Side-chain swaps in an antibody Fv against an ascorbate-specific EIIA protein

The target is the ascorbate-specific PTS system EIIA component from the Terrabacteria group.

Target sequence: MEEIIAEDGIQVGCTADSWEEAIRIAAQPLRARDSIEPSYVQRMIDAVNTLGPYIVMMPGLAMAHAAPGSDVLVSDLSLAKFDRPVDFGSDKGPVEIVMCLACKDREAHIARLSRIAEKLMDDSFLGRMLACTTTTGLYELING

Starting Fv, numbered sequentially along each chain: VH: EVTLKESGPALVKPTQTLTLTCTFSGFSSSSSVMQIGWIRQPPGKALEWLANIRRADRKVYNPSLKNRLTISKDTSKNQVVLTMTNMDPVDTATYYCARIQMLPMSVWGQGTMVTVSS VL: DIQMTQSPSSLSASVGDRVTITCLASEDIHKYLAWYQQKPGKAPKLLIYAASKLKSGVPSRFSGSGSGTDYTLTISSLQPEDFATYYCQQYFDYPLTFGGGTKVEIK

A model of the two together, with the target as the first chain:
């Protein structure tokens, strides 16, 4: 079964002074793996500026994404865990987990997204992610 | 152990086409993050980026040389090939290939000197 | 295109000195900045990536810092083997561009 997120797509111990920086930090593994162009990162930021902080999906977690485009080379997913909450200005409050999703097309990675969505339906899963202090531990929790 | 080695002619006449081959080993040919770039350095001058072959076999070229460059990959031979048309004496340089990991050039070949003269 | 302006173009220093090299980008490169060391007749070697992260095996006397457009490489205590030319390179966006280099000479 394919990994939801590769271990080198997961970061712990991150800090950011703004939500824009938090998105850039969370996107860093996708940039490093050459899955996305800089313009995709900017499009995620622009979407929040235009539409508000719609990417905050639940208290403590945001899923940064933008519409598919030619600036996605390979569909991919990453996650950054922050040591202090990051304020996106959402009614759901600040977040400590920022995920980044890049899709080449609308149908890419539906199975991976369904798997992570199923895990997040467990009320305790986010709390368990927040309790992880190592990349390996978080990797095992997410992909297990 | 990651290694890269450039090969090609040491001397090229003006107007000819240069073909350089980068042969690599020590990393999986099936790796989704295998990316190779070409850089040159004229004697005593700064480094100049030429081209990268990227994920999903996408290619990107230095725009000042775009019409002259072609990069291709042969994964069955663990090789990346750069061609550069219409060589001129100003193109005399050491040519390097390098592995791109986390986007910076993490491992470089030893380089091959190419002289362009009549 | 993102221009990289590196200074100084050369410097002379004694063993044990603290050496600082600067690199200015023409626009924000968001810490997508690498530093390379090149000794005469050799290929460049990556020292630092992501502005401040040392590549494995690089001596701790090398450090990088900066953000936005302004970046710095520091050698805290210069050693005889540090005689080399140093290049910065942005990898935020294509085309990839290098600074002009800084030649470090030991007095």
């Amino acid at each position: 079964m394919e990994e939801i997120i590769a271990e080198d797509g997961i970061q712990v111990g991150c800090t950011a002074d703004s939500w824009e920086e938090a998105i850039r930090i969370a996107a860093q593994p996708l940039r490093a793996r050459d899955s996305i162009e800089p313009s995709y990162v900017q499009r995620m930021i622009d979407a929040v500026n235009t539409l508000g902080p719609y990417i905050v999906m639940m208290p403590g977690l945001a899923m940064a994404h933008a519409a598919p485009g030619s600036d996605v080379l390979v569909s991919d997913l990453s996650l950054a865990k922050f040591d202090r909450p990051v304020d996106f200005g959402s009614d759901k409050g600040p977040v400590e987990i920022v995920m980044c999703l890049a899709c080449k097309d609308r149908e890419a990675h539906i199975a991976r997204l369904s798997r992570i969505a199923e895990k997040l339906m467990d009320d305790s899963f986010l709390g368990r992610m927040l309790a992880c202090t190592t990349t390996t531990g978080l990797y095992e929790l997410i992909n297990g | 152990e990651v290694t890269l080695k450039e090969s090609g002619p040491a001397l090229v006449k003006p107007t000819q086409t240069l073909t350089l081959t980068c042969t690599f080993s020590g990393f999986s040919s099936s790796s989704s993050v295998m990316q190779i770039g070409w850089i040159r350095q004229p004697p005593g001058k700064a480094l100049e980026w030429l081209a990268n072959i990227r994920r999903a076999d996408r290619k990107v070229y230095n725009p000042s040389l775009k019409n002259r460059l072609t990069i291709s990959k042969d994964t069955s031979k663990n090789q990346v090939v750069l061609t550069m048309t219409n060589m001129d004496p100003v193109d005399t340089a050491t040519y390097y290939c390098a592995r791109i990991q986390m986007l910076p050039m993490s491992v470089w070949g030893q380089g091959t000197m190419v002289t362009v003269s009549s | 295109d993102i221009q990289m302006t590196q200074s100084p173009s050369s410097l002379s220093a004694s063993v044990g000195d603290r050496v600082t090299i600067t690199c200015l980008a023409s626009e924000d490169i968001h810490k997508y900045l690498a530093w390379y060391q090149q000794k005469p007749g050799k290929a460049p070697k990556l020292l630092i990536y992501a502005a401040s992260k040392l590549k494995s095996g690089v001596p701790s006397r090398f450090s990088g810092s900066g953000s936005g457009t302004d970046y710095t490489l520091t050698i805290s205590s210069l050693q005889p083997e540090d005689f080399a030319t140093y290049y910065c390179q942005q990898y935020f966006d294509y085309p990839l561009t290098f600074g002009g280099g800084t030649k470090v000479e030991i007095k």

All structures and binding effects described here are computed predictions, and none has been measured.

Trial 1. What does heavy p.Gln101Gly, in CDR-H3, do to the starting design? Prediction: The variant is more likely to bind, by the model, and becomes the current lead. Heavy Gln101 has no stable contact with the target, and glycine only grazes target Ala32, so these contacts do not explain the gain. Removing the side chain may let the loop settle more comfortably against the target helix.

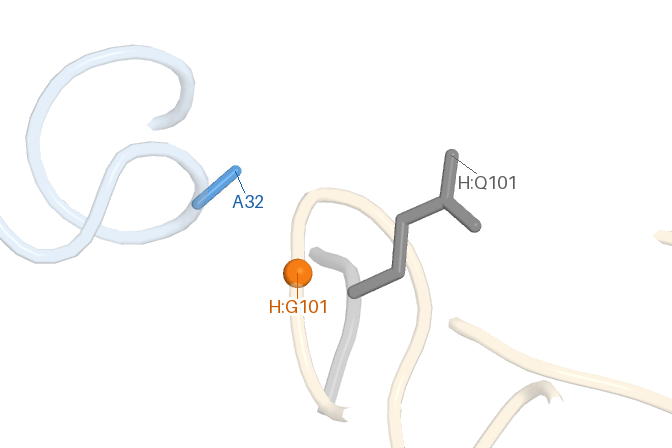
Heavy p.Gln101Gly beside target Ala32, with the old side chain in gray, the new residue in orange and the target in blue. In every panel, a dashed line is a polar contact in that particular model; the discussion ignores those that don't recur across predictions.

Trial 2. How does the current lead respond to heavy p.Gln35Ala with heavy p.Met102Ile? Prediction: By the model, it becomes far less likely to bind, and both swaps are dropped. In the current lead, heavy Gln35 in CDR-H1 rests on target Asp34, while heavy Met102 in CDR-H3 lies against target Asp8, Ala32 and Arg33. The variant has no reliable placement. Alanine may be too short, or branched isoleucine too stiff, but their effects cannot be separated.

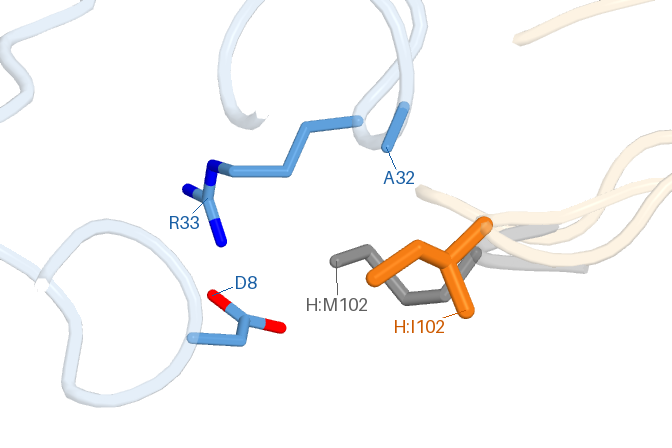
Heavy p.Met102Ile overlaid on the earlier pose, with target Asp8, Ala32 and Arg33.

Trial 3. What follows from heavy p.Gly101Phe together with light p.Tyr91Asp? Prediction: This pair is far less likely to bind in the model, so the current lead stands. Light Tyr91, in CDR-L3, hydrogen-bonds through its backbone to target Arg31, and no trustworthy pose emerges after the swaps. Phenylalanine could crowd CDR-H3, or losing the tyrosine ring could unsettle CDR-L3.

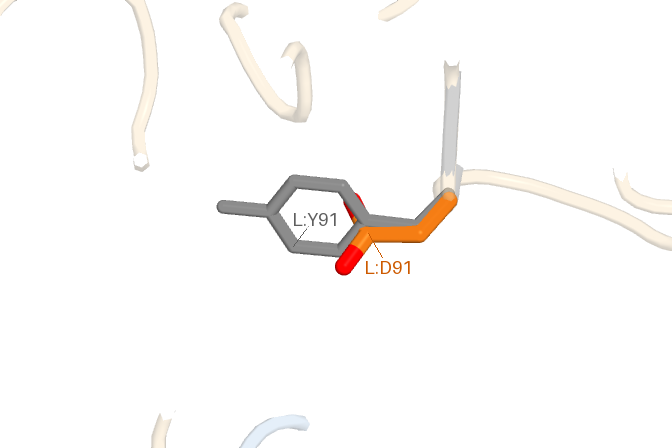
Light p.Tyr91Asp overlaid on the earlier pose, with no target residue near enough to draw.

Trial 4. What happens with light p.Tyr91Pro and light p.Asp93Lys, both in CDR-L3? Prediction: The model finds the variant far less likely to bind, and it is set aside. Proline merely brushes target Pro38 in place of the backbone bond to target Arg31, and lysine gives up the aspartate's contact with Pro38. Light Tyr32 and Phe92 also lose their hold on Arg31, and new contacts, such as light His30 with target Gln42, do not compensate. Proline may distort the loop, though lysine could share the blame.

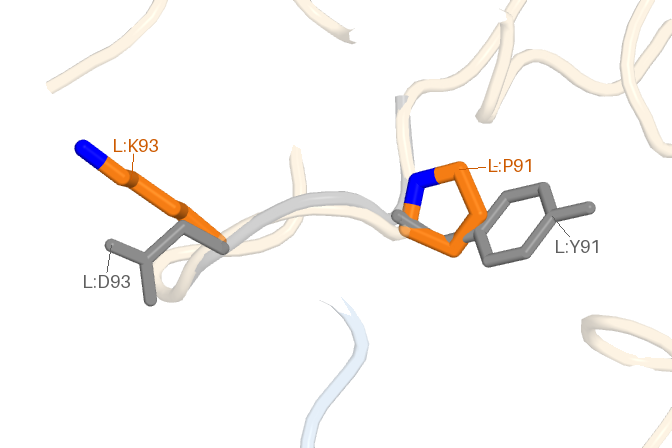
Light p.Tyr91Pro and p.Asp93Lys, with the old binder overlaid on the new pose and no target residue near enough to draw.

Trial 5. How does light p.Tyr32Asp fare alongside light p.Asp93Ile? Prediction: Binding is far less likely, by the model, and neither swap is kept. Beforehand, light Tyr32 in CDR-L1 leans on target Arg31, and light Asp93 on target Pro38. The variant cannot be placed with confidence. An aromatic ring may suit the flat face of Arg31 better than a short acid does, but the tyrosine swap is not tested alone.

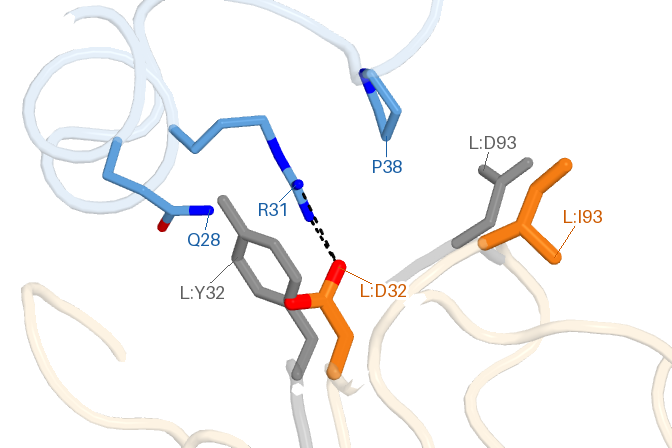
Light p.Tyr32Asp and p.Asp93Ile with target Gln28, Arg31 and Pro38.

Trial 6. What is the effect of heavy p.Arg55Met alone, in CDR-H2? Prediction: The Fv is far less likely to bind, according to the model, so arginine stays. Heavy Arg55 hydrogen-bonds to target Ser35 and the backbone of target Arg33, lies against target Asp34 and Val74, and forms a salt bridge with target Asp76. Its own backbone also bonds to Asp34. Methionine yields no dependable pose. It is long and flexible but uncharged, and its side chain donates no hydrogen bonds, which suggests that the polar network outweighs any repulsion from nearby Arg33.

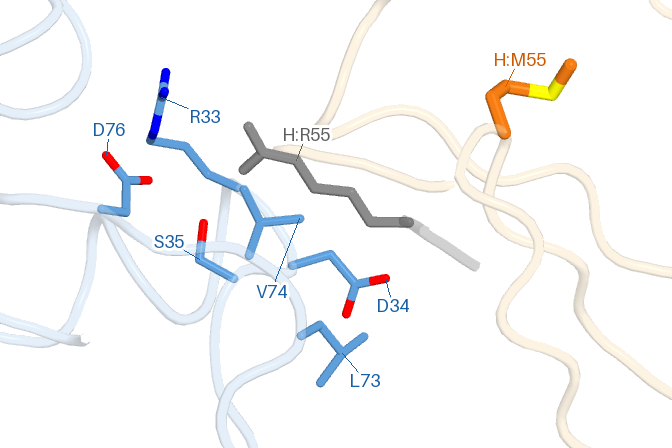
Heavy p.Arg55Met overlaid on the earlier pose, with target Arg33, Asp34, Ser35, Leu73, Val74 and Asp76.

Trial 7. Where do heavy p.Gln35Lys and heavy p.Arg58Tyr take the design? Prediction: It is modelled as far less likely to bind, and the current lead is unchanged. Lysine gains a salt bridge with target Asp34 and a hydrogen bond to the backbone of target Ala32. Tyrosine, in CDR-H2, touches target Asp34 and Leu73 but lacks the arginine's bonds to the backbone of target Ser70 and Val72. The pose moves, separating heavy Arg54 from target Glu37 and breaking the bonds from heavy Arg55 to target Arg33 and Ser35. These losses appear to outweigh the new salt bridge.

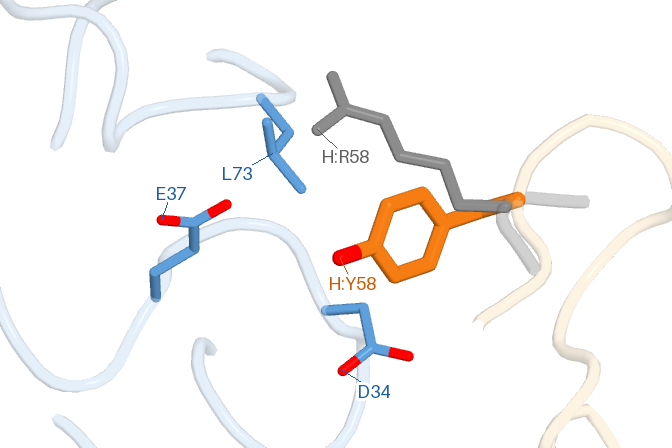
Heavy p.Arg58Tyr with target Asp34, Glu37 and Leu73, the old binder overlaid on the new pose.

Trial 8. What about heavy p.Arg55Tyr on its own? Prediction: By the model, this variant is far less likely to bind, and it is discarded. No credible pose replaces the arginine's network with target Arg33, Asp34, Ser35 and Asp76. Tyrosine offers bulk and a hydroxyl but no positive charge. Taken with methionine, it implies that this site depends on arginine's charge, its hydrogen-bonding geometry, or both.

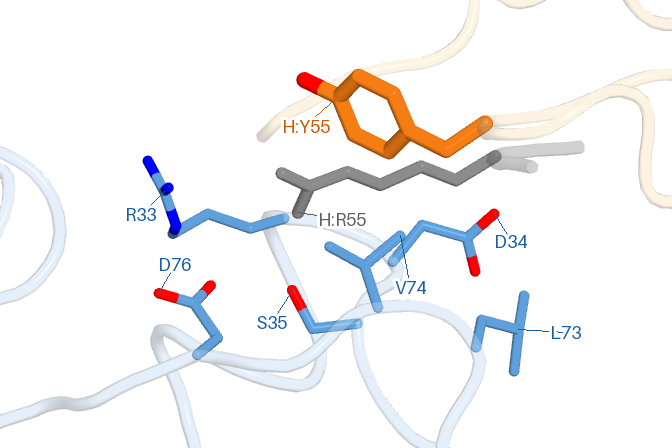
Heavy p.Arg55Tyr overlaid on the earlier pose, with target Arg33, Asp34, Ser35, Leu73, Val74 and Asp76.

Trial 9. What comes of pairing heavy p.Ile100Lys with light p.Asp93Val? Prediction: The pair is more likely to bind, by the model, and both swaps enter the current lead. Heavy Ile100, in CDR-H3, makes no lasting target contact, whereas lysine hydrogen-bonds to the backbone of target Ala32. Valine sits against target Pro38, as the aspartate does. A long amine reaching a backbone carbonyl is a plausible source of the gain, but neither swap is isolated.

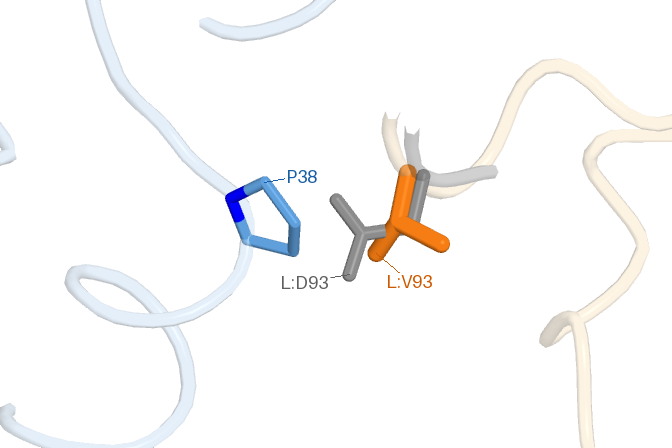
Light p.Asp93Val beside target Pro38.

Trial 10. How do heavy p.Gln35Arg and heavy p.Arg58Asn compare with the current lead? Prediction: The model rates the variant less likely to bind, and neither swap carries forward. The new arginine still touches target Asp34 but loses the glutamine's hydrogen bond to it. Asparagine keeps contact with target Leu73 while giving up a salt bridge to target Glu37 and a bond to the backbone of target Ser70, perhaps for lack of reach and charge. As the binder shifts, heavy Lys100 pairs with Asp34 in place of heavy Arg54.

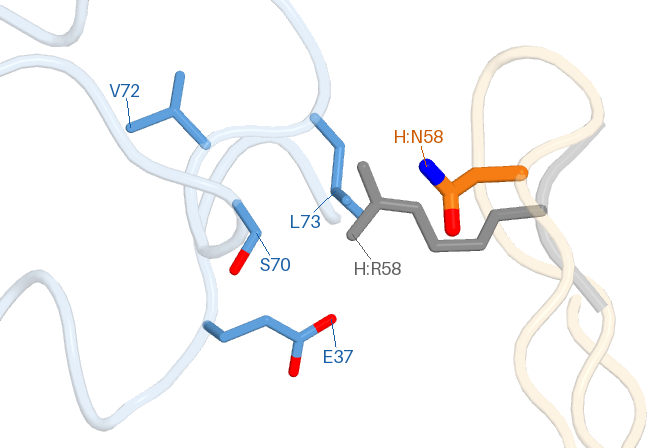
Heavy p.Arg58Asn with target Glu37, Ser70, Val72 and Leu73.

Trial 11. What results from heavy p.Met102Asp plus light p.Phe92Tyr? Prediction: The design is computed to be far less likely to bind, so the current lead remains. Aspartate retains the methionine's contact with target Ala32 but not those with target Asp8 and Arg33. Tyrosine, in CDR-L3, spreads from target Pro38 onto Ser39 and Gln42 but loses the backbone bond to target Arg31. In the altered pose, light Tyr32 and Tyr91 also release Arg31, and heavy Lys100 loses its bond to Ala32. An acid near Asp8 may be unwelcome, or the added hydroxyl may displace the light chain.

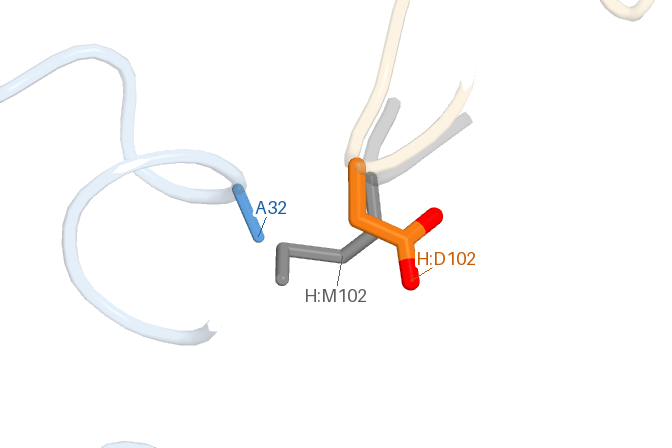
Heavy p.Met102Asp with target Ala32, the old binder overlaid on the new pose.

Trial 12. What do heavy p.Arg54Lys and heavy p.Arg58His do in CDR-H2? Prediction: They leave the Fv far less likely to bind, by the model, and are not retained. Heavy Arg54 forms salt bridges with target Asp34 and Glu37, heavy Arg58 engages Glu37 and the backbone of target Ser70, and both lie on target Leu73. The variant's placement is uncertain. Lysine keeps the charge without arginine's broad, flat tip, and histidine is shorter and mostly neutral, so either could weaken this network.

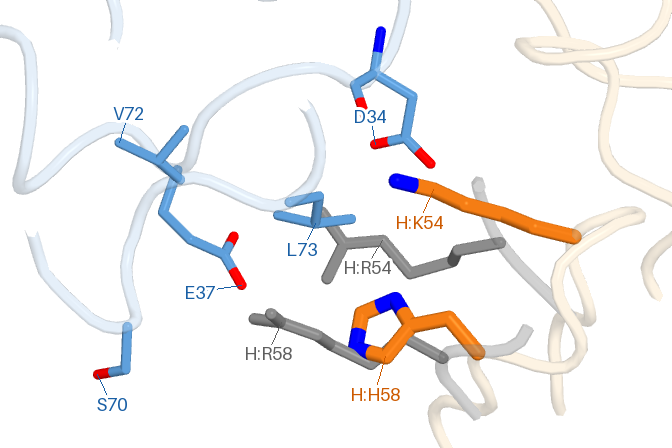
Heavy p.Arg54Lys and p.Arg58His overlaid on the earlier pose, with target Asp34, Glu37, Ser70, Val72 and Leu73.

Trial 13. How does heavy p.Arg54Gly combine with heavy p.Met102Leu? Prediction: In the model the combination is far less likely to bind, and it is dropped. It produces no reliable pose. Glycine removes the side chain that bridges target Asp34 and Glu37, while leucine may fit target Asp8, Ala32 and Arg33 less well than unbranched methionine. The cost of each swap alone is unknown.

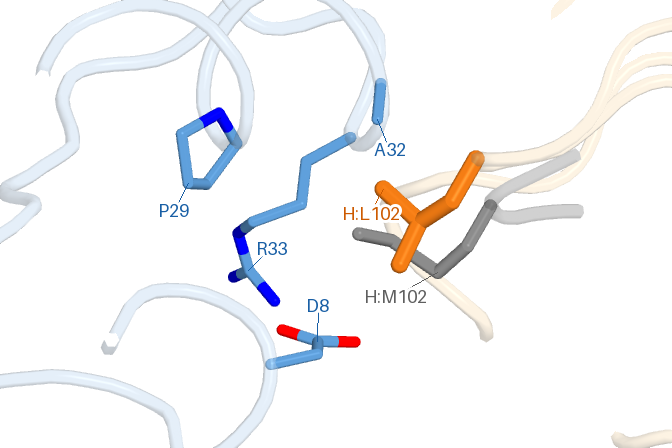
Heavy p.Met102Leu overlaid on the earlier pose, with target Asp8, Pro29, Ala32 and Arg33.

Trial 14. What happens with light p.His30Glu and light p.Val93Asp? Prediction: The variant is more likely to bind, by the model, and takes over as the current lead. Light His30, in CDR-L1, only skims target Arg24, whereas glutamate forms a salt bridge with it. The restored aspartate rests on target Pro38, as valine does. Heavy Arg54 gains packing against target Glu37, although hydrogen bonds from heavy Gln35 and Arg55 to target Asp34, and from light Tyr91 to target Arg31, disappear. The new charge pair may explain the gain, but the swaps are only tested together.

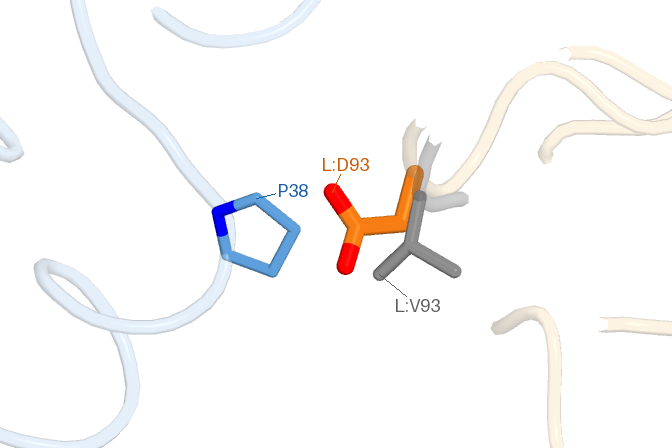
Light p.Val93Asp beside target Pro38.

Trial 15. What is the effect of heavy p.Gln35Lys with light p.Tyr32Gln? Prediction: The model makes this design far less likely to bind, and the current lead holds. Lysine stays against target Asp34 and bonds to the backbone of target Ala32, while heavy Lys100 loses that same bond. The new glutamine only grazes target Gln28 and Arg31, where tyrosine lies against Arg31. Competition between the lysines and loss of the ring are both possible causes.

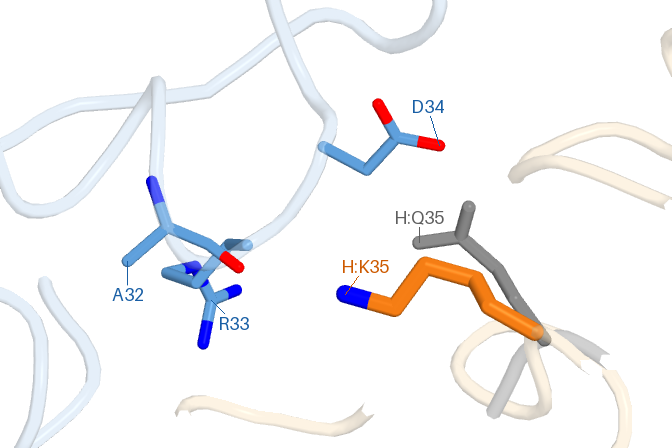
Heavy p.Gln35Lys with target Ala32, Arg33 and Asp34.

The best design overall comes from trial 14 and is far more likely to bind than the start, by the model, with a confidently predicted interface. It carries heavy p.Ile100Lys, heavy p.Gln101Gly and light p.His30Glu.

Final Fv: VH: EVTLKESGPALVKPTQTLTLTCTFSGFSSSSSVMQIGWIRQPPGKALEWLANIRRADRKVYNPSLKNRLTISKDTSKNQVVLTMTNMDPVDTATYYCARKGMLPMSVWGQGTMVTVSS VL: DIQMTQSPSSLSASVGDRVTITCLASEDIEKYLAWYQQKPGKAPKLLIYAASKLKSGVPSRFSGSGSGTDYTLTISSLQPEDFATYYCQQYFDYPLTFGGGTKVEIK

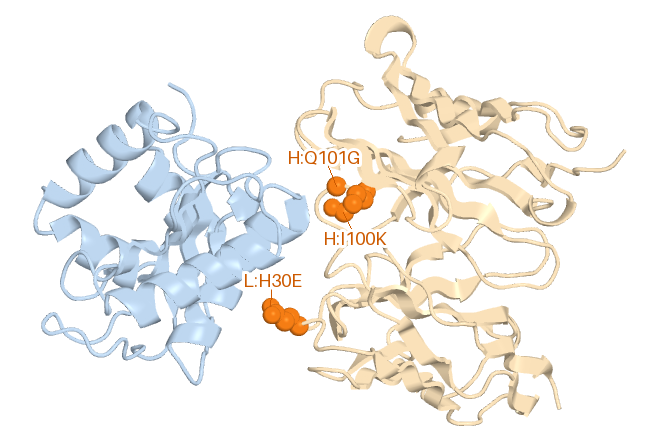
The whole final complex, with the target in pale blue, the binder in pale orange and the side chains that differ from the start as orange spheres.

Against this target, the predictions favor arginines at heavy 54, 55 and 58, which meet the acids and backbone of the target loops around Asp34, Glu37, Ser70 and Asp76. The evidence is firmest for heavy Arg55, which is swapped alone. Near target Ala32, they favor a long hydrogen-bond donor at heavy 100, glycine at heavy 101 and flexible methionine at heavy 102, with heavy Val33 and Gln35 resting on target Arg33 and Asp34.

On the light chain, they favor an acid at 30 facing target Arg24, and the aromatic Tyr32, Tyr91 and Phe92 around target Arg31 and Pro38. Light 93 appears to accept aspartate or valine. The predictions argue against replacing the CDR-H2 arginines or loosening the hold on Arg31 and, from paired swaps only, against a positive charge at heavy 35 or a branched or acidic residue at heavy 102.